A lone tryptophan, set in a loop between helices, is the only aromatic residue in the site considered here on a bacterial arsenate reductase. The site also includes several helical alanines, two neighbouring aspartates and a loop with consecutive prolines. The binder was a 121-residue nanobody. All structures were computed, and each change in binding describes how favourable a modelled interface appeared, with nothing measured experimentally.

Target sequence: MSLTVYGIPSCGTVKKARSWLEGARRPHTFADFRQTPPSAGQVKAWVAKFGARALRNTSGGSYRALGPEKETWSEAEWTAAFADDPMLIKRPVIERDGVPVIVGWNLEDAEIKARLG

Starting nanobody: QVQLQESGGGLVQAGGSLRLSCAASGRTLSSYRVGWFRQAPGKEREFVAAIGGYLGATNYADSVKGRFTISRDNAKNTVYLQMNSLKPEDTAVYYCAAYELLGGGDGYQYWGQGTQVTVSS

Structure prediction before any mutation:
Amino acid sequence: MSLTVYGIPSCGTVKKARSWLEGARRPHTFADFRQTPPSAGQVKAWVAKFGARALRNTSGGSYRALGPEKETWSEAEWTAAFADDPMLIKRPVIERDGVPVIVGWNLEDAEIKARLG
Amino acid sequence: QVQLQESGGGLVQAGGSLRLSCAASGRTLSSYRVGWFRQAPGKEREFVAAIGGYLGATNYADSVKGRFTISRDNAKNTVYLQMNSLKPEDTAVYYCAAYELLGGGDGYQYWGQGTQVTVSS
């Protein structure tokens, strides 16, 4: 079993997630969105799993810099935007064996454990 | 199908400036995310800056934020990296890379051969 955590290393929620994994003795690989951006195919899989709304990082500067037309974007348009600017993606995104299982870090411990297996 | 060529590297004194160019041939870069990466001897290649093809958003590594500016000129099919307030630790080979959003591949698919930047103290 392999876990990959996607995000920005300085992000508070990413730090919390990684700390939790380390405390639970769950090894993981970290992928910095800027250095190893997700592929368009990975972003499409994440959107299919979670929906575009759940993936949007609405608290970030990248989101606020988008124009009002973002309110009418389709899931396909959001998928293209996420691939173009990974800073729009809520973090962390966690994959287990290449399959997306968690976005963000706001679940109860029992639900986290259920998704991580 | 996209070929990238960096230029503008060289030797500069600390505090100085350089402008790198990444010129593309074969296809237009207008829909590509374009990034600059750098690699110093004995170190892993690291991200420097990127500009989106779809939204034009810019991202910077923390170590260069405020000093480096990435920009795009679609008419010239060229992406620039303006490097100001250069430091000896900016010494590296600088690569530009392109990521085709609709191409289906993983990460940056096209890479230039690099241009040397050397910052002397």

Residues are numbered sequentially along each chain, without an antibody numbering scheme, and every swap was made in the nanobody. The starting design could not be placed on the target with confidence, so none of its residues had reliable contacts.

Trial 1 introduced Gly107→Glu and Tyr108→Arg into CDR3 of the starting design. The pair was predicted to impair binding. Two adjacent, opposite charges replaced a flexible residue and an aromatic one, but the placement remained uncertain and no contact could explain the decline.

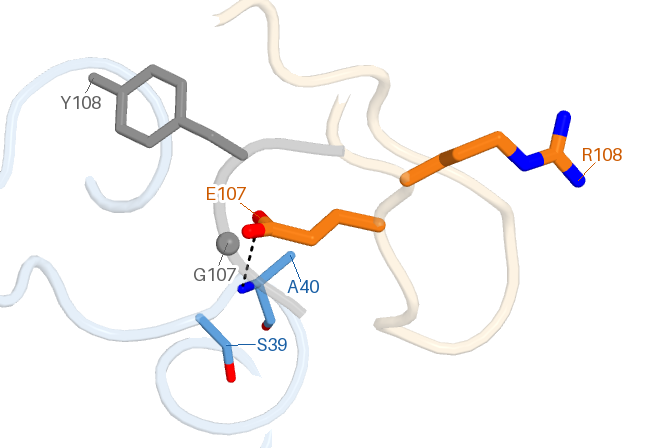
Gly107→Glu and Tyr108→Arg near target Ser39 and Ala40, with the old binder laid onto the new pose, old side chains in gray, new ones in orange and target residues in blue. In every panel, a dashed line is a polar contact in that particular model; a bond that most other predictions lack is treated as absent in the text.

Trial 2, again from the start, combined Arg33→Trp in CDR1 with Gly52→Tyr in CDR2, neither position having a known partner. Predicted binding was reduced. Two added aromatic rings did not settle the nanobody on the target.

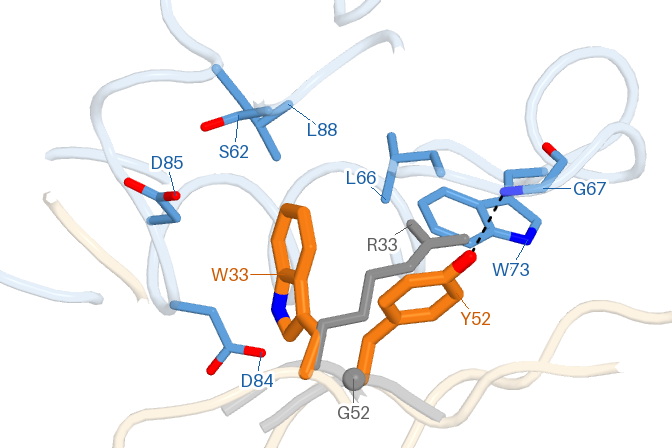
Arg33→Trp and Gly52→Tyr with target residues including Leu66, Trp73, Asp84 and Asp85, the old binder laid onto the new pose.

Trial 3 made Tyr54→Pro in CDR2 and Tyr99→Pro in CDR3, replacing two tyrosines without defined contacts. This was predicted to be deleterious. Proline restricts the backbone and removes an amide hydrogen, but without a dependable pose the cause stayed open.

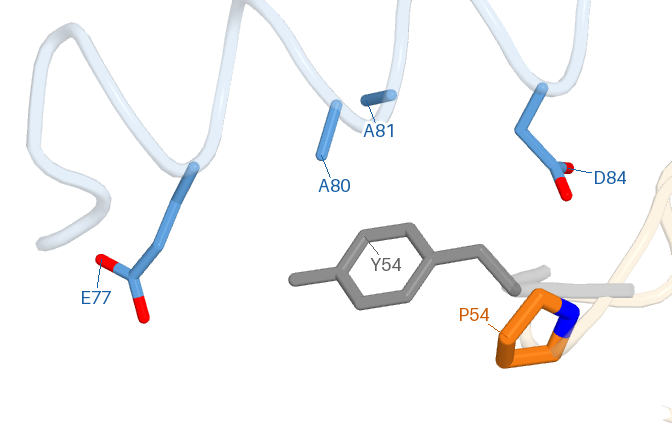
Tyr54→Pro with target Glu77, Ala80, Ala81 and Asp84.

In trial 4, Arg33→Ser and Tyr54→Leu shrank two side chains that had no established partners. Predicted binding fell below that of the start. The variant had lost a positive charge and a ring, and its position was still unresolved.

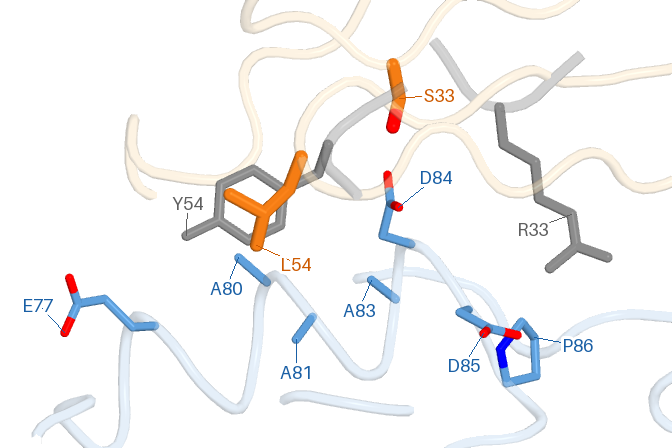
Arg33→Ser and Tyr54→Leu with target residues including Ala80, Asp84, Asp85 and Pro86.

Trial 5 paired Ala57→Tyr in CDR2 with Leu101→Arg in CDR3, again with no known contacts to lose. The swaps were predicted to impair binding. The larger, more polar residues yielded no trustworthy interface to interpret.

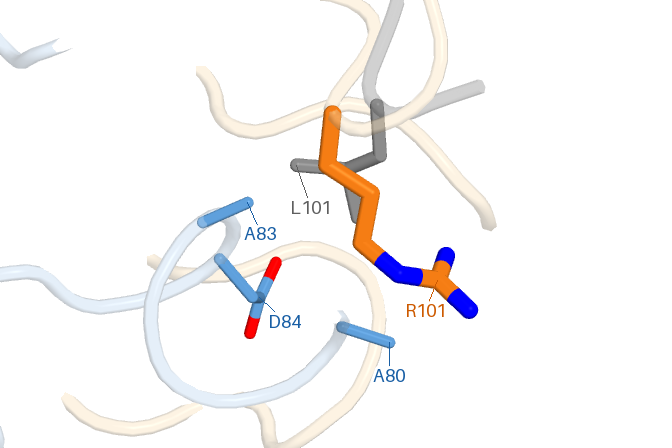
Leu101→Arg with target Ala80, Ala83 and Asp84.

Trial 6 placed Gly53→Tyr and Ala57→Lys in CDR2, where neither small residue had an assigned contact. Predicted binding was again reduced. The pose remained doubtful, and the starting design was still the best design so far.

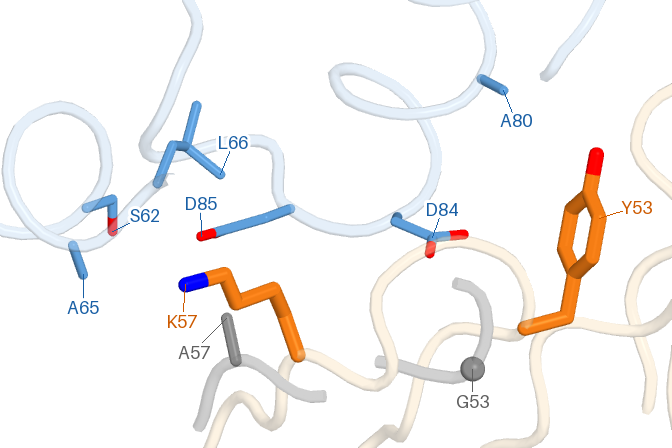
Gly53→Tyr and Ala57→Lys with target residues including Ser62, Ala65, Leu66 and Asp85.

Trial 7 combined Leu55→Phe in CDR2 with Tyr99→Arg in CDR3, likewise replacing residues without known partners. Predicted binding was greatly improved, and a well-defined complex emerged. Phe55 lay against target Trp73, Ala81 and Asp84, and its backbone formed a hydrogen bond with Asp84. Arg99 rested on target Pro37 and donated a hydrogen bond to the backbone of Pro38.

A phenyl ring suits a nonpolar surface of tryptophan and alanine, while arginine can lie along a proline and reach a carbonyl beyond it. The two probably anchored separate parts of the site, although their contributions were not separated. Both were carried forward.

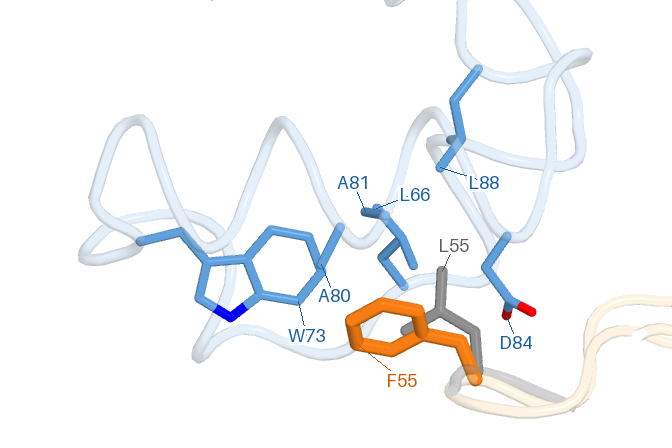
Leu55→Phe with target residues including Leu66, Trp73, Ala81 and Asp84.

Trial 8 applied Arg99→Ile and Gly104→Glu to this design. Arg99 had engaged both target prolines, whereas Gly104 in CDR3 had only grazed target Ser39 and Ala40. The pair was predicted to be strongly deleterious, and the defined pose disappeared. Isoleucine cannot supply the hydrogen bond of arginine, though a glutamate in place of glycine may also have disturbed the loop.

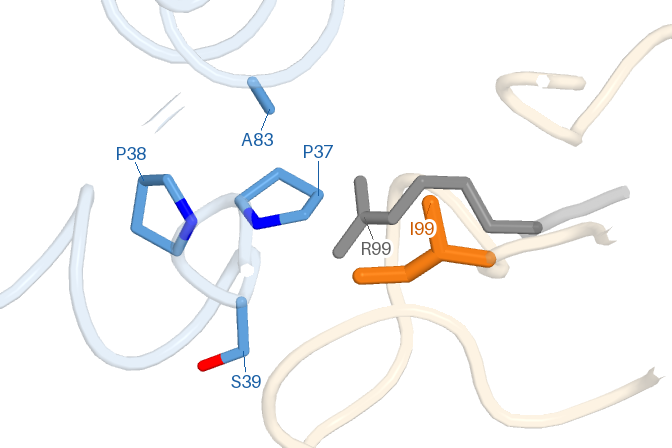
Arg99→Ile with target Pro37, Pro38, Ser39 and Ala83.

Trial 9 tested Arg99→Phe with Gly107→Leu. Alongside the contacts of Arg99, Gly107 had formed a backbone-to-backbone hydrogen bond with target Pro37. Predicted binding dropped sharply, and again no reliable placement remained. Phenylalanine also lacks a side-chain donor, and leucine may have disfavoured the backbone shape needed at position 107. Either could have been responsible.

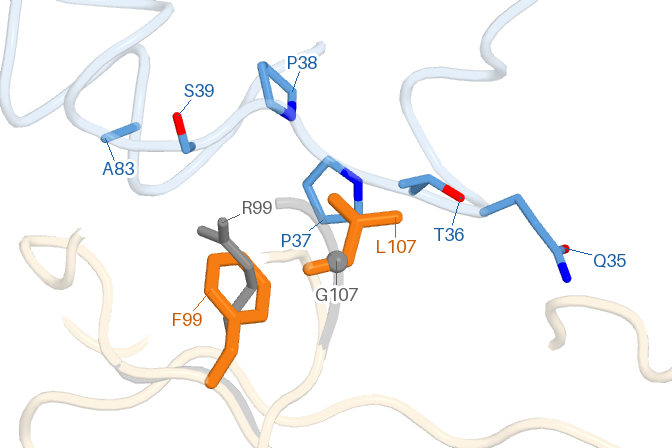
Arg99→Phe and Gly107→Leu with target residues including Thr36, Pro37 and Pro38, the variant laid onto the earlier design's pose.

Trial 10 made Tyr54→Arg and Ala57→Phe. Tyr54 had leaned on target Ala80 and Asp84, with a backbone hydrogen bond to the latter, and Ala57 had touched target Asp85. The swaps were predicted to improve binding. Arg54 kept both interactions with Asp84, while Phe57 extended over target Ser62, Ala65 and Leu66 as well as Asp85. The gain could have come from wider nonpolar coverage or from positive charge near the aspartates, although Arg54 made no salt bridge. This became the best design so far.

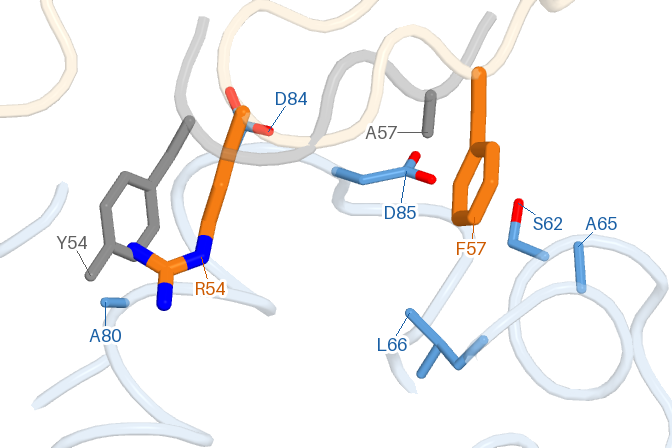
Tyr54→Arg and Ala57→Phe with target residues including Ser62, Ala65, Leu66, Asp84 and Asp85.

Trial 11 combined Phe55→Tyr with Tyr108→Ala. Phe55 had by then been nestled against target Leu66, Trp73 and Ala81, and Tyr108 had covered target Pro37. A large reduction in binding was predicted. Tyr55 kept the backbone hydrogen bond to Asp84 but left Leu66 and Trp73, lying against Ala80, Ala81 and Asp84, and Ala108 made no persistent contact.

Nanobody Arg33 and Arg54 picked up contacts, but Phe57 lost target Ala65, and the framework residues Phe47 and Tyr60 lost backbone hydrogen bonds to target Gln35 and Arg34, respectively. The interface had apparently shifted, perhaps because the hydroxyl fitted the nonpolar patch poorly, because Pro37 had lost a partner, or both.

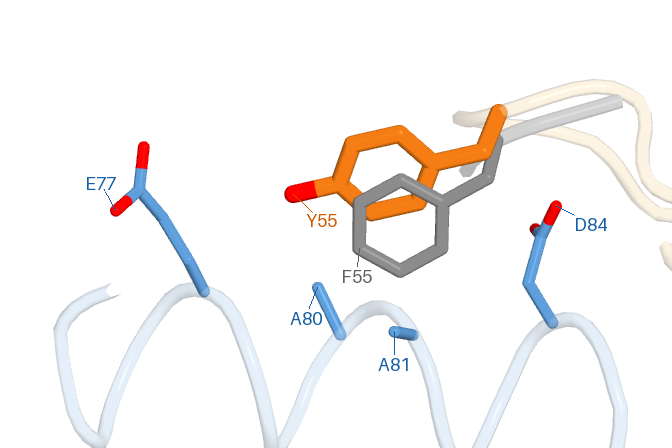
Phe55→Tyr with target Glu77, Ala80, Ala81 and Asp84, the old binder laid onto the new pose.

Trial 12 introduced Arg33→Glu and Asp106→Leu. Arg33 had formed a salt bridge with target Asp85 and a hydrogen bond to the backbone of Asp84, while Asp106 in CDR3 had lain along target Thr36, Pro38 and Ser39. The combination was predicted to impair binding severely. Glu33 merely brushed Ala83 and Asp84, Leu106 retained only Thr36, and Phe57 again lost Ala65. Reversing a charge beside two aspartates was a plausible cause, but the lost loop contacts may have contributed.

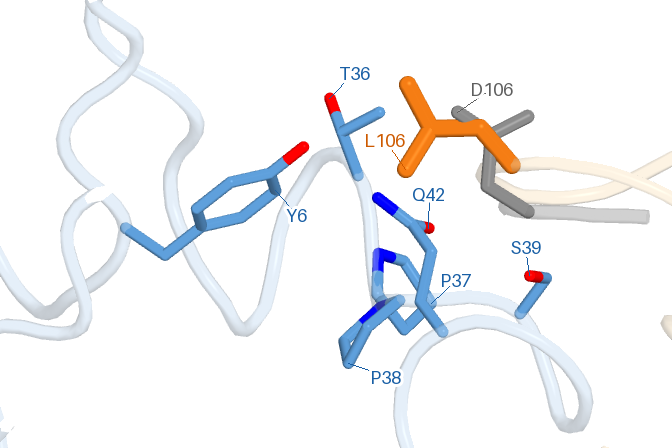
Asp106→Leu with target residues including Thr36, Pro37, Pro38 and Ser39.

In trial 13, Arg54→Tyr accompanied Gly107→Ser. The old residues had made backbone hydrogen bonds with target Asp84 and Pro37, respectively, and Arg54 had also rested on Asp84. Predicted binding was greatly reduced, leaving no dependable pose. Since Tyr54 had been compatible with a defined complex in trial 7, suspicion fell more on Ser107. Even a small side chain might disturb the backbone there, though this swap was not tested alone.

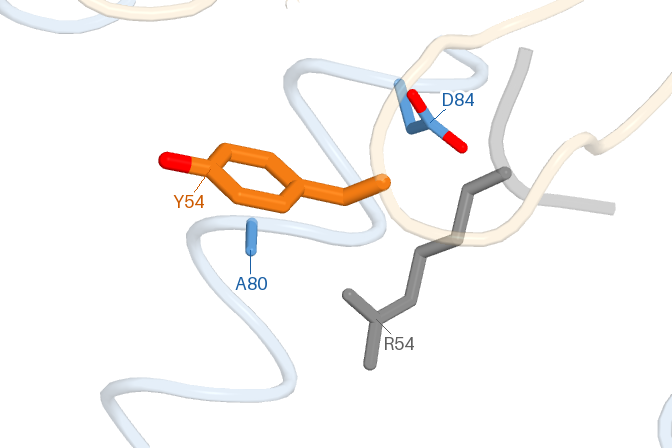
Arg54→Tyr with target Ala80 and Asp84.

Trial 14 made Leu101→Pro and Gly103→Ser in CDR3. Leu101 had touched target Asp84, and Gly103 had lacked a consistent partner. The pair was predicted to be beneficial. Pro101 kept the Asp84 contact, Ser103 lightly met target Ala40, and nanobody Leu102 newly settled on target Ala80, although Phe55 lost its backbone hydrogen bond. Both swaps limit backbone freedom and may have steadied the loop in a useful shape. They were retained in the best design so far.

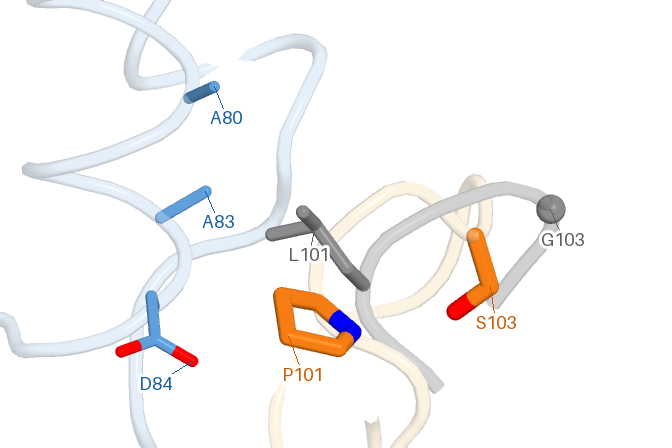
Leu101→Pro and Gly103→Ser with target Ala80, Ala83 and Asp84.

Trial 15 paired Phe57→Ala with Gly105→Ser. Phe57 had spanned target Ser62, Ala65 and Leu66, and Gly105 in CDR3 had skimmed target Ser39. Predicted binding was essentially unchanged, and the swaps were not adopted. Ala57 reached only Ser62, while Ser105 stayed at the edge of Ser39. Unless the serine compensated, the ring at position 57 mattered less than its contacts suggested, which cautions against crediting it with the gain in trial 10.

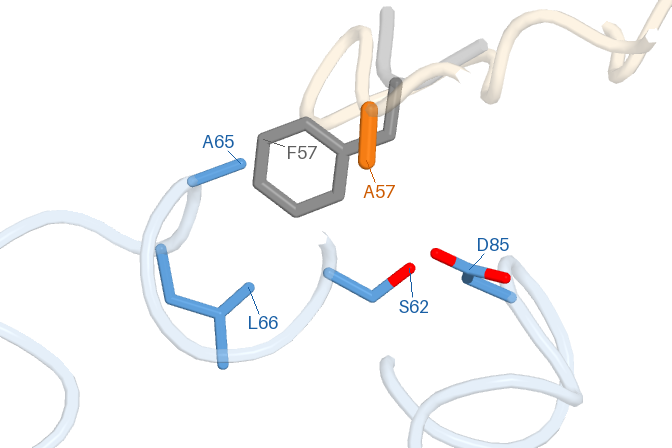
Phe57→Ala with target Ser62, Ala65, Leu66 and Asp85.

Trial 16 combined Gly52→Arg with Gly104→Leu. Gly52 had made no lasting contact, and Gly104 only a faint one with target Ser39. The swaps were predicted to be highly deleterious, and the nanobody could no longer be placed reliably. The sparse original contacts did not explain this. One or both glycines may have provided necessary clearance or backbone flexibility.

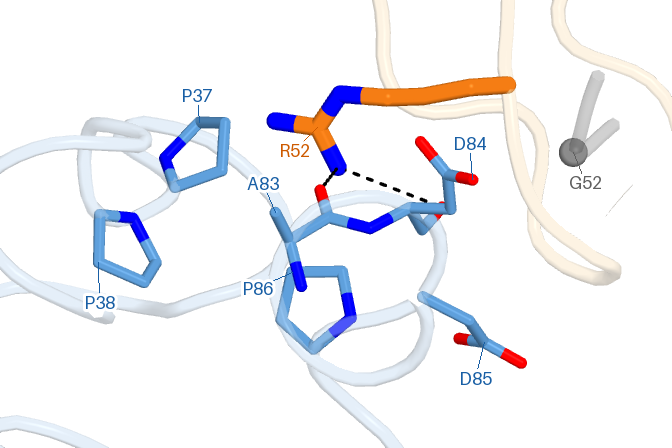
Gly52→Arg with target residues including Pro37, Ala83, Asp84 and Asp85.

Trial 17 made Phe57→Ile and Asp106→Glu. Phe57 had covered target Ser62, Ala65 and Leu66, and Asp106 had met target Thr36, Pro38 and Ser39. The pair was predicted to be about neutral and was not kept. Ile57 preserved the contacts of the ring. Glu106 retained only Thr36, but nanobody Gly104 gained a backbone-to-backbone hydrogen bond with target Ala40, possibly offsetting the loss.

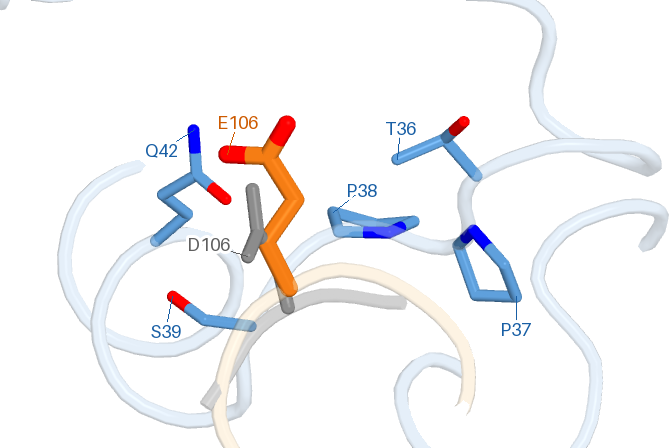
Asp106→Glu with target Thr36, Pro37, Pro38, Ser39 and Gln42.

The best design overall came from trial 14 and carried Tyr54→Arg, Leu55→Phe, Ala57→Phe, Tyr99→Arg, Leu101→Pro and Gly103→Ser. Its interface was modelled with confidence, and its predicted binding was far better than that of the start.

Final nanobody: QVQLQESGGGLVQAGGSLRLSCAASGRTLSSYRVGWFRQAPGKEREFVAAIGGRFGFTNYADSVKGRFTISRDNAKNTVYLQMNSLKPEDTAVYYCAAREPLSGGDGYQYWGQGTQVTVSS

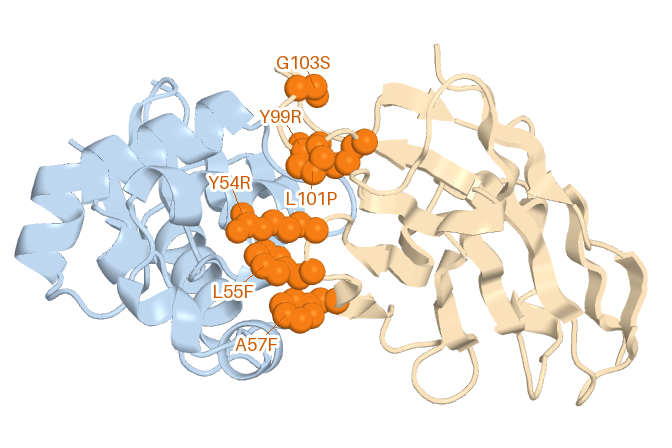
The whole final complex, with the target in pale blue, the nanobody in pale orange and side chains differing from the start as orange spheres.

For this target, the predictions favoured a binder that engaged three regions. The nonpolar patch of target Leu66, Trp73 and Ala81 suited phenylalanine at nanobody position 55, while the neighbouring position 57 accepted phenylalanine, isoleucine or alanine. Target Asp84 and Asp85 suited nearby positive charge, with nanobody Arg33 providing the salt bridge and Arg54 a backbone hydrogen bond. The target loop from Arg34 to Ser39 suited the long donor side chain of nanobody Arg99, the ring of Tyr108, the backbone of Gly107 and an acidic residue at 106, supported by framework Phe37, Arg45, Phe47 and Tyr60. Nanobody Pro101 with Ser103 was also favoured.

The predictions argued against an acidic residue at nanobody position 33, a hydroxyl on the ring at 55, nonpolar replacements at 99 or 106, loss of the ring at 108, and side chains at glycines 52, 104 and 107. Because every trial combined two swaps, each of these preferences remained an inference.